# A nanobody interface on a Nocardioides DUF6504 protein

The target is a DUF6504 domain-containing protein from Nocardioides, and the sequence studied may be just one domain of it. Its site is a surface of strands and adjoining loops, where nonpolar side chains lie among charged ones.

Target sequence: MVRYDDPVEVRTGTGGQEGPAQFLWRGRLWKVKEVLERRSQELPRRELWRVAAGRGRLDQGGRPADVFELAHDLRVGRWQLLGAGSGVGE

Starting nanobody (VHH): EVQLVESGGGLVQPGRSLTLSCAASGFTSGWYMDGWYRQAPGKQRELVAAIAGEVTYSADSVKGRFTISRDNAKNSIYLQMNSLRPEDTALYYCARTIFGPDTTTTVWGQGTQVTVSS

Predicted starting complex, target first:
């Protein structure tokens, strides 16, 4: 897991799901396939999300999903990418 | 259908600054990302900077020197290029990537040349 602190644009799910569904990181679209973990952090106040995500809609063609760590600052409604699997951010 | 027209390229000396502009015409609904790309001779086109909503990204090779911005009232995207180096010489393109439910579509401008030389 490589550490980052990058702002990201995120769309959340519909139909009552509040987690990240898609995000734009380093000019690429990532689609969340599974939420692996969600937890609250108090200092700084944010929600932390560990997700499996792939690039584009056609990643079901055999490429395994990569793991990402996202943070949602609920006070200002902004998202940060805190971690990504090795080689993903290059 | 959106159309993109770049301007502001030219010949500049190393260490100088240049601002590229991208005028967008037409309307884009939905989720999209605007970006500046560059292509040097013999190299592949690469993303230099991107903006979506209020979030910006700059490639590592230009981070700290290049900044993308957007003026929604003018429907325009800008690339501020500071501390220019000869390796920044390239054809620079503005692009809009539209994330549809089934497809991703990119609209490209025609490009503006930036040449950094003594």
């Amino acid at each position: 897991m490589v550490r980052y602190d990058d702002p990201v644009e995120v769309r959340t799910g519909t139909g009552g799901q509040e987690g990240p569904a898609q995000f734009l990181w380093r000019g690429r679209l990532w689609k969340v396939k599974e939420v692996l973990e969600r937890r609250s952090q108090e200092l700084p106040r944010r929600e932390l999300w560990r997700v499996a995500a792939g690039r584009g809609r056609l990643d079901q063609g055999g490429r395994p999903a990569d793991v990402f760590e996202l943070a949602h600052d609920l006070r200002v409604g902004r998202w940060q990418l805190l971690g990504a699997g090795s080689g993903v951010g290059e | 259908e959106v159309q993109l027209v770049e301007s502001g390229g030219g010949l500049v000396q190393p260490g100088r600054s240049l601002t590229l502009s991208c005028a967008a015409s037409g309307f884009t609904s939905g989720w999209y990302m605007d970006g500046w790309y560059r292509q040097a001779p013999g190299k592949q086109r690469e993303l230099v900077a991107a903006i979506a909503g209020e979030v910006t990204y700059s490639a590592d090779s230009v981070k700290g020197r290049f900044t993308i911005s957007r003026d929604n009232a003018k429907n325009s995207i800008y690339l501020q290029m500071n501390s220019l180096r000869p390796e920044d010489t390239a054809l620079y393109y503005c692009a809009r990537t539209i994330f549809g439910p089934d497809t991703t579509t990119t609209v490209w401008g025609q490009g503006t040349q930036v040449t950094v030389s003594s």

Numbering is sequential along each chain and follows no antibody scheme. All structures and binding effects are model predictions, not experimental findings.

In the starting binder, CDR1 places Trp31 against target Glu9, Arg11, Gln22, Phe23, Leu24 and Leu29, and Met33 against target Gly27. In CDR2, Glu54 forms a salt bridge with target Arg78, Val55 covers target Pro7, Val8 and Glu9, and Tyr57 meets target Arg26. Phe99 of CDR3 rests on target Leu24 and Leu29. Each step modifies the incumbent, the best design so far, and its changes carry forward only if the variant replaces it.

## The CDR loops around the target's leucine pair

The W31I/F99Y variant is predicted to bind far more weakly than the incumbent. It has no reliable pose, so its contacts cannot be read. Both changes affect rings that cover target Leu24 and Leu29, and poorer nonpolar packing is a plausible cause.

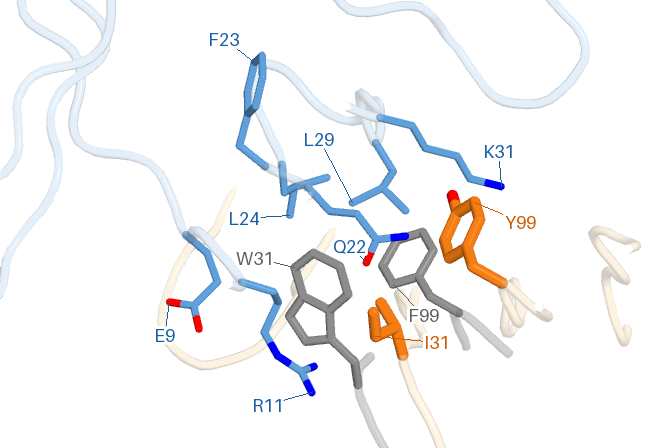
W31I/F99Y near target Glu9, Leu24 and Leu29, with old side chains gray, new ones orange and target residues blue. Here and below, any dashes link polar atoms that lie close in one sampled model; some don't hold up in repeat predictions, and the text doesn't count them.

In silico, the affinity of T103S/T106I is on par with that of the incumbent, which stays. Neither CDR3 position holds a lasting target contact before or after, which probably explains the tolerance.

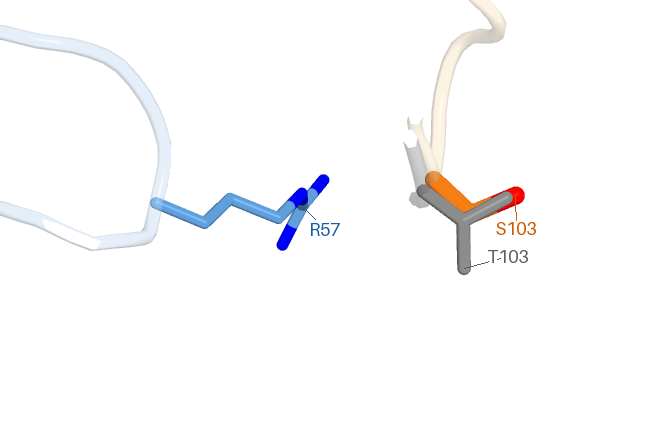
T103S with target Arg57.

Assuming the binder acquires W31D/G53H, the complex is predicted to be far less stable. No dependable pose emerges. Aspartate would put a negative charge near target Glu9 in place of a broad ring, while histidine adds bulk where binder Gly53 only grazes that glutamate.

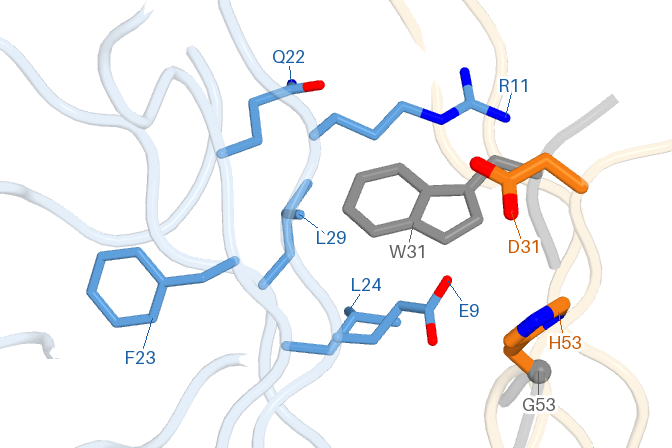
W31D/G53H laid onto the earlier pose, near target Glu9, Arg11 and Leu24.

W31Y/Y57I: a much worse binder in the model. The nanobody docks differently, with its Tyr31 against target Gly54, Leu58, Arg63 and Ala65 and hydrogen bonded to the backbone of target Arg55. Binder Ile57 meets target Leu36 instead of Arg26, and these new contacts apparently compensate poorly for the old.

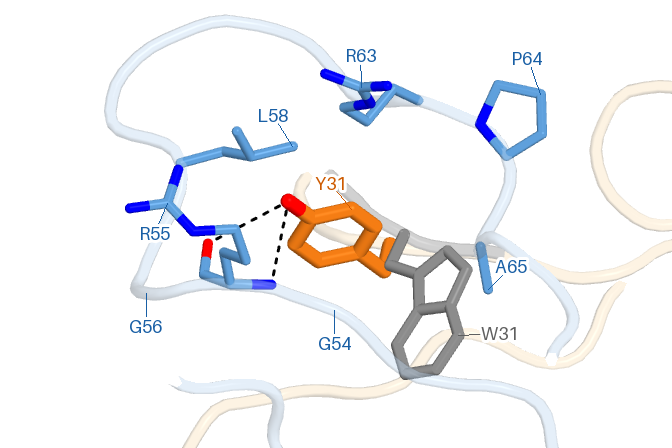
W31Y, with the old binder laid onto the new pose, near target Arg55, Leu58 and Arg63.

The W31I/M33R variant is expected to bind much more weakly than the incumbent. The model cannot place it with confidence. CDR1 both loses its large ring and gains a charge beside target Gly27, and either could be responsible.

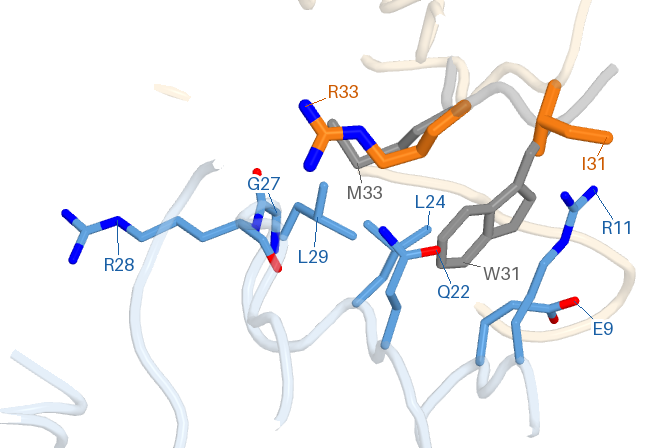
W31I/M33R laid onto the earlier pose, near target Leu24, Gly27 and Arg28.

## CDR2 and its neighbours at target Glu9

In silico, G53K/V55M improves affinity and becomes the incumbent. Binder Lys53 makes a backbone hydrogen bond to target Glu9, which glycine only brushes, and Met55 trades valine's contacts for target Leu24. Binder Trp31 and Glu54 also gain hydrogen bonds to Glu9, and binder Met33 reaches Leu24. The loops seem to seat better together, although neither change can be credited alone.

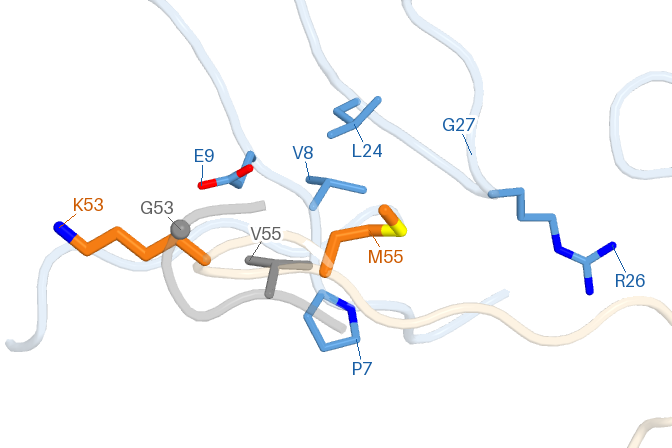
G53K/V55M with target Pro7, Val8, Glu9 and Leu24.

If the binder acquires M33H/M55N, the modelled complex becomes far less stable. Its pose is uncertain. Both methionines touch target Leu24 in the incumbent, and polar replacements probably suit that hydrocarbon surface poorly.

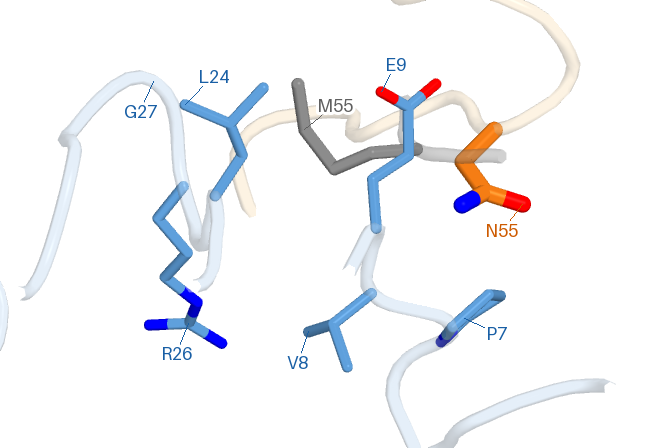
M55N with target Glu9, Leu24 and Gly27.

G30A/W31Y: a far worse binder, by prediction. Binder position 30 makes no persistent contact in either form. Tyr31 retains target Glu9 and Arg11 but loses the Glu9 hydrogen bond and the packing on Gln22, Phe23 and Leu29. A single ring may cover too little surface, though alanine could also constrain the loop.

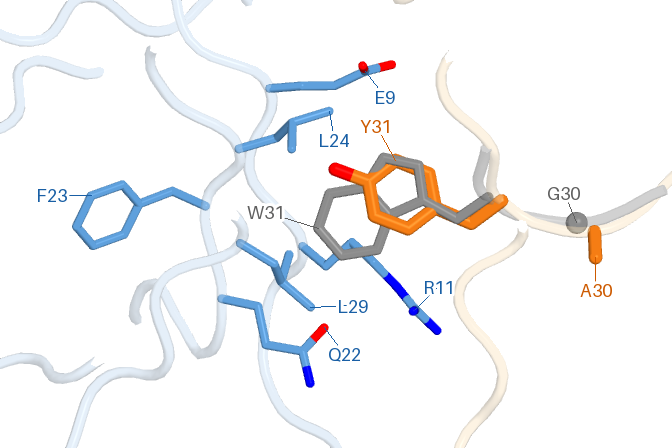
G30A/W31Y with target Glu9, Arg11, Gln22 and Phe23.

The M55K/Y57N variant is predicted to show much weaker binding than the incumbent. No trustworthy pose is found. Lysine would bring charge to the contact with target Leu24, while asparagine removes the ring lying against target Arg26.

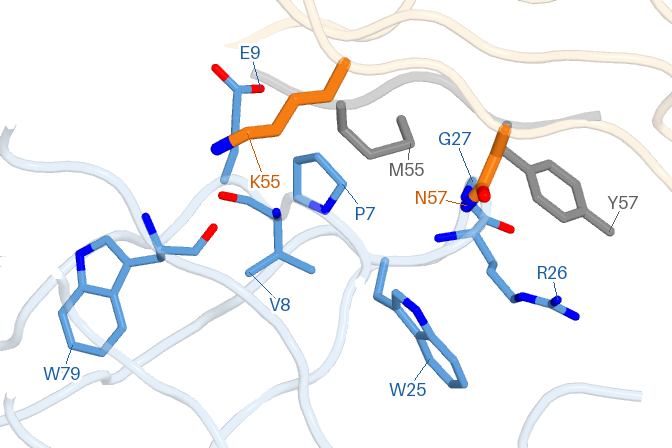
M55K/Y57N laid onto the earlier pose, near target Pro7, Glu9 and Arg26.

In silico, the affinity of A52G/F99V declines sharply. Binder Val99 still reaches both target leucines, while Gly52 loses alanine's faint contact with Leu24. Elsewhere, binder Glu54 loses its salt bridge to target Arg78, Met55 slides from target Leu24 to Pro7 and Glu9, and framework Leu47 meets target Arg26. The cost may lie in this wider rearrangement.

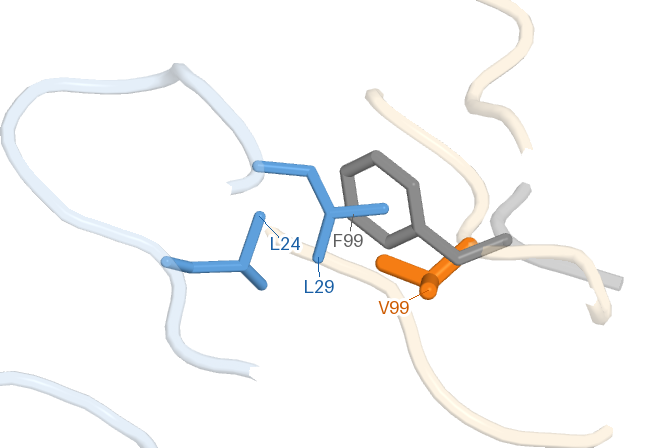
F99V with target Leu24 and Leu29.

Assuming the binder acquires M33Q/K53N, the complex is expected to be much less stable. Binder Gln33 hydrogen bonds to the backbone of target Gly27, and Asn53 to target Glu9. These bonds apparently fail to offset the losses: binder position 33 leaves target Leu24, Trp31 leaves target Phe23, and Glu54 releases target Glu9.

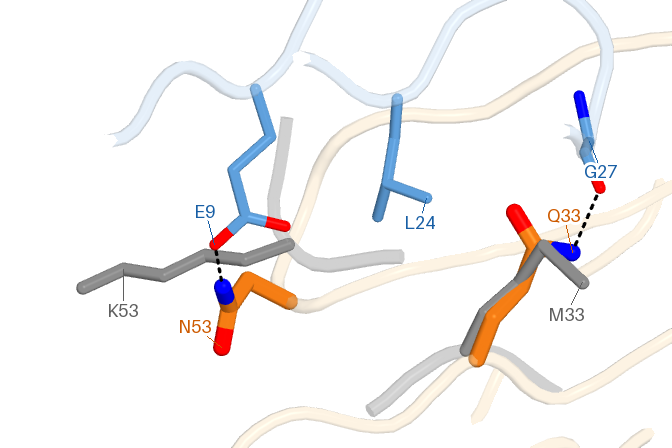
M33Q/K53N with target Glu9, Leu24 and Gly27.

## The aromatic contacts and the adjoining CDR2 residues

W31I/K53G: a far worse predicted binder. Its placement is unresolved. In the incumbent both positions hydrogen bond to target Glu9, and isoleucine offers neither tryptophan's ring NH nor its flat surface.

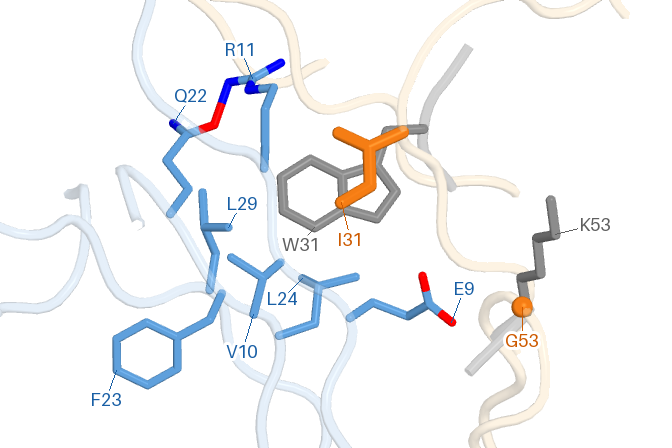
W31I/K53G with target Glu9, Arg11 and Gln22.

The W31Y/F99L variant is expected to bind far more weakly than the incumbent. It also lacks a credible pose. Both residues that touch target Leu29 become smaller, which suggests that shape matters beyond aromatic or nonpolar character.

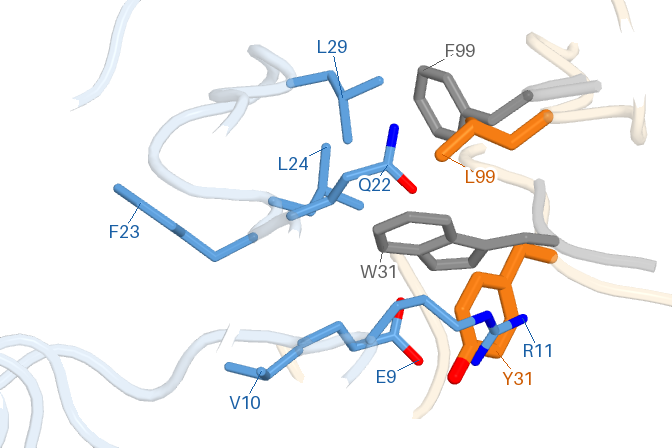
W31Y/F99L laid onto the earlier pose, near target Glu9, Leu24 and Leu29.

In silico, A50V/M55I roughly matches the incumbent's affinity and is not retained. Binder position 50 only skims target Gly27 in either form. Ile55 covers target Pro7, Val8 and Glu9 instead of Leu24, while binder Lys53 and Glu54 lose their backbone hydrogen bonds to Glu9. The new packing may balance those losses.

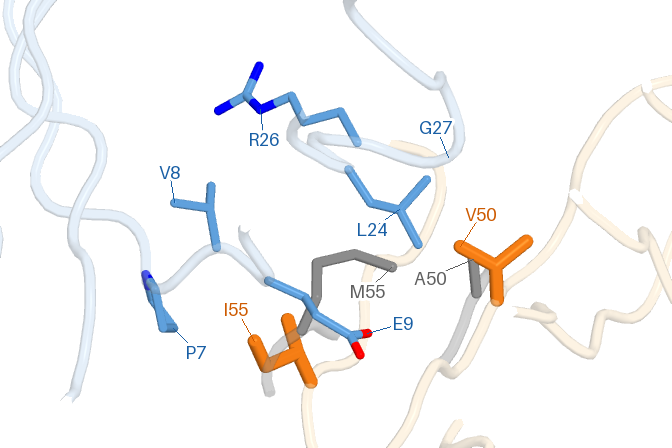
A50V/M55I with target Pro7, Val8, Glu9 and Gly27.

Should the binder acquire W31Q/E54H, the computed complex will be far less stable. The pose shifts, and binder Gln31 hydrogen bonds to target Glu9 and the Val10 backbone but packs only against Glu9 and Arg11. Binder His54 scarcely reaches target Arg78, leaving no salt bridge, and Met55 leaves target Leu24. Again, polar contacts seem a poor exchange for what is lost.

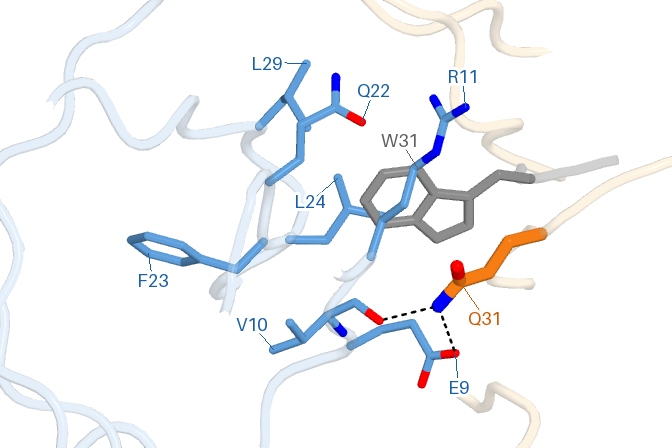
W31Q with target Glu9, Val10 and Arg11.

## Target Arg26 and the neighbouring strands

E54D/Y57D: a worse binder in the prediction. The shorter binder Asp54 keeps its backbone hydrogen bond but loses target Arg78 and sits near the like charge of target Glu9. Binder Asp57 gains a salt bridge to target Arg26 and a hydrogen bond to its backbone, yet approaches target Asp6. Repulsion and the lost bridge plausibly outweigh these gains.

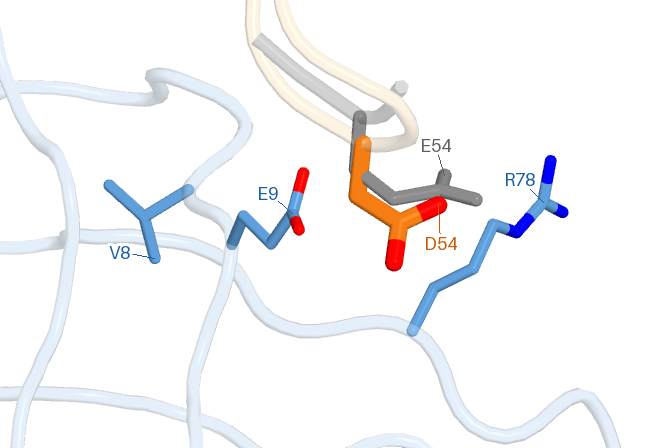
E54D with target Val8, Glu9 and Arg78.

The A52V/F99Y variant is expected to bind far more weakly than the incumbent. Binder Tyr99 keeps both target leucines, and Val52 now presses on target Glu9 and Leu24. Binder Lys53 gains a salt bridge to Glu9, but its backbone hydrogen bond and the bond from Trp31 disappear. Crowding by valine or an awkwardly placed tyrosine hydroxyl could be the cause.

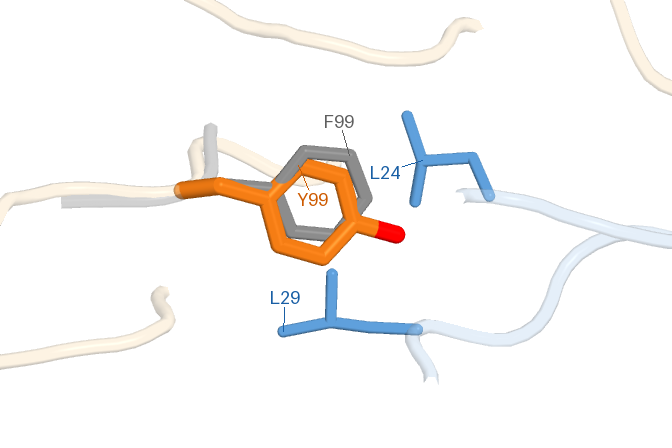
F99Y with target Leu24 and Leu29.

In silico, A52G/Y57F improves on the incumbent's affinity and replaces it. Binder Phe57 lies against target Arg26 as tyrosine does, and Gly52 only grazes target Glu9. The gains appear elsewhere: binder Met55 adds packing and a backbone hydrogen bond to Glu9, and binder Gly100 a backbone hydrogen bond to target Arg11. Removing a methyl and a hydroxyl may let the loops settle closer.

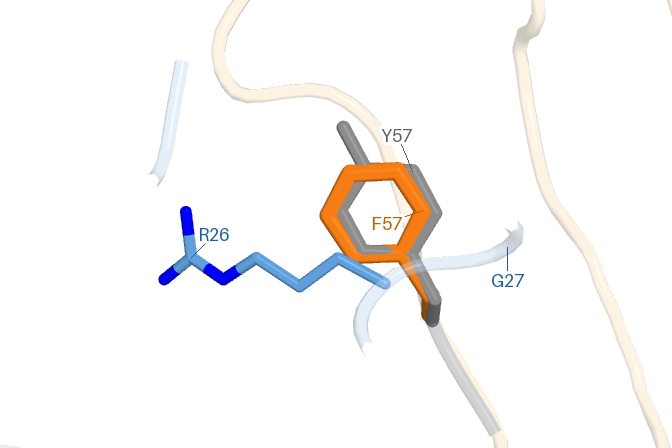
Y57F with target Arg26 and Gly27.

## The interface as a whole

The best design overall carries A52G/G53K/V55M/Y57F. It is predicted to bind better than the starting nanobody, and its interface is modelled with confidence.

Final sequence: EVQLVESGGGLVQPGRSLTLSCAASGFTSGWYMDGWYRQAPGKQRELVAAIGKEMTFSADSVKGRFTISRDNAKNSIYLQMNSLRPEDTALYYCARTIFGPDTTTTVWGQGTQVTVSS

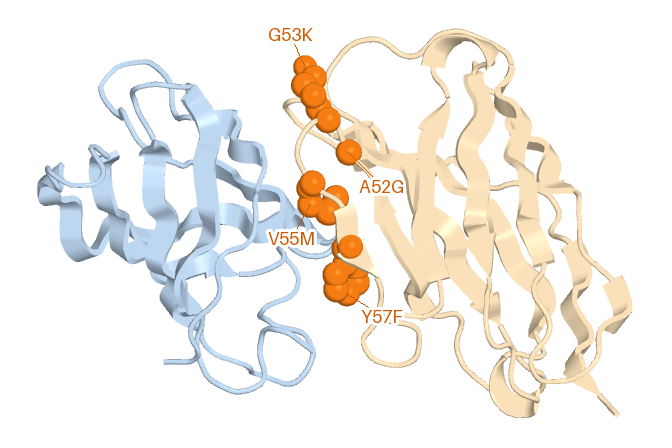
The final complex, with the target pale blue, the binder pale orange and side chains that differ from the start as orange spheres.

The predictions favor a binder that covers target Leu24 and Leu29 with Trp31 and Phe99, supported by Met33. Tryptophan supplies both a wide surface and a hydrogen bond to target Glu9. Every variant altering one of these three binder residues fares far worse, although changes always come in pairs, so individual contributions remain inferences.

In CDR2, the favored combination is a small Gly52 followed by Lys53, Glu54 and Met55, the latter three forming backbone hydrogen bonds to target Glu9. Binder Phe99 and Gly100 do likewise with target Arg11. Binder position 54 appears to need glutamate's reach to target Arg78, position 55 a nonpolar side chain, and position 57 an aromatic ring against target Arg26. Binder positions 50, 103 and 106 tolerate the changes tried.

The predictions argue against shrinking the binder's aromatic side chains at 31 and 99, placing polar or charged groups over the target leucines, adding bulk at binder position 52, and bringing aspartates close to target Asp6 or Glu9. Extra hydrogen bonds accompany better predicted binding only where the nonpolar packing is preserved.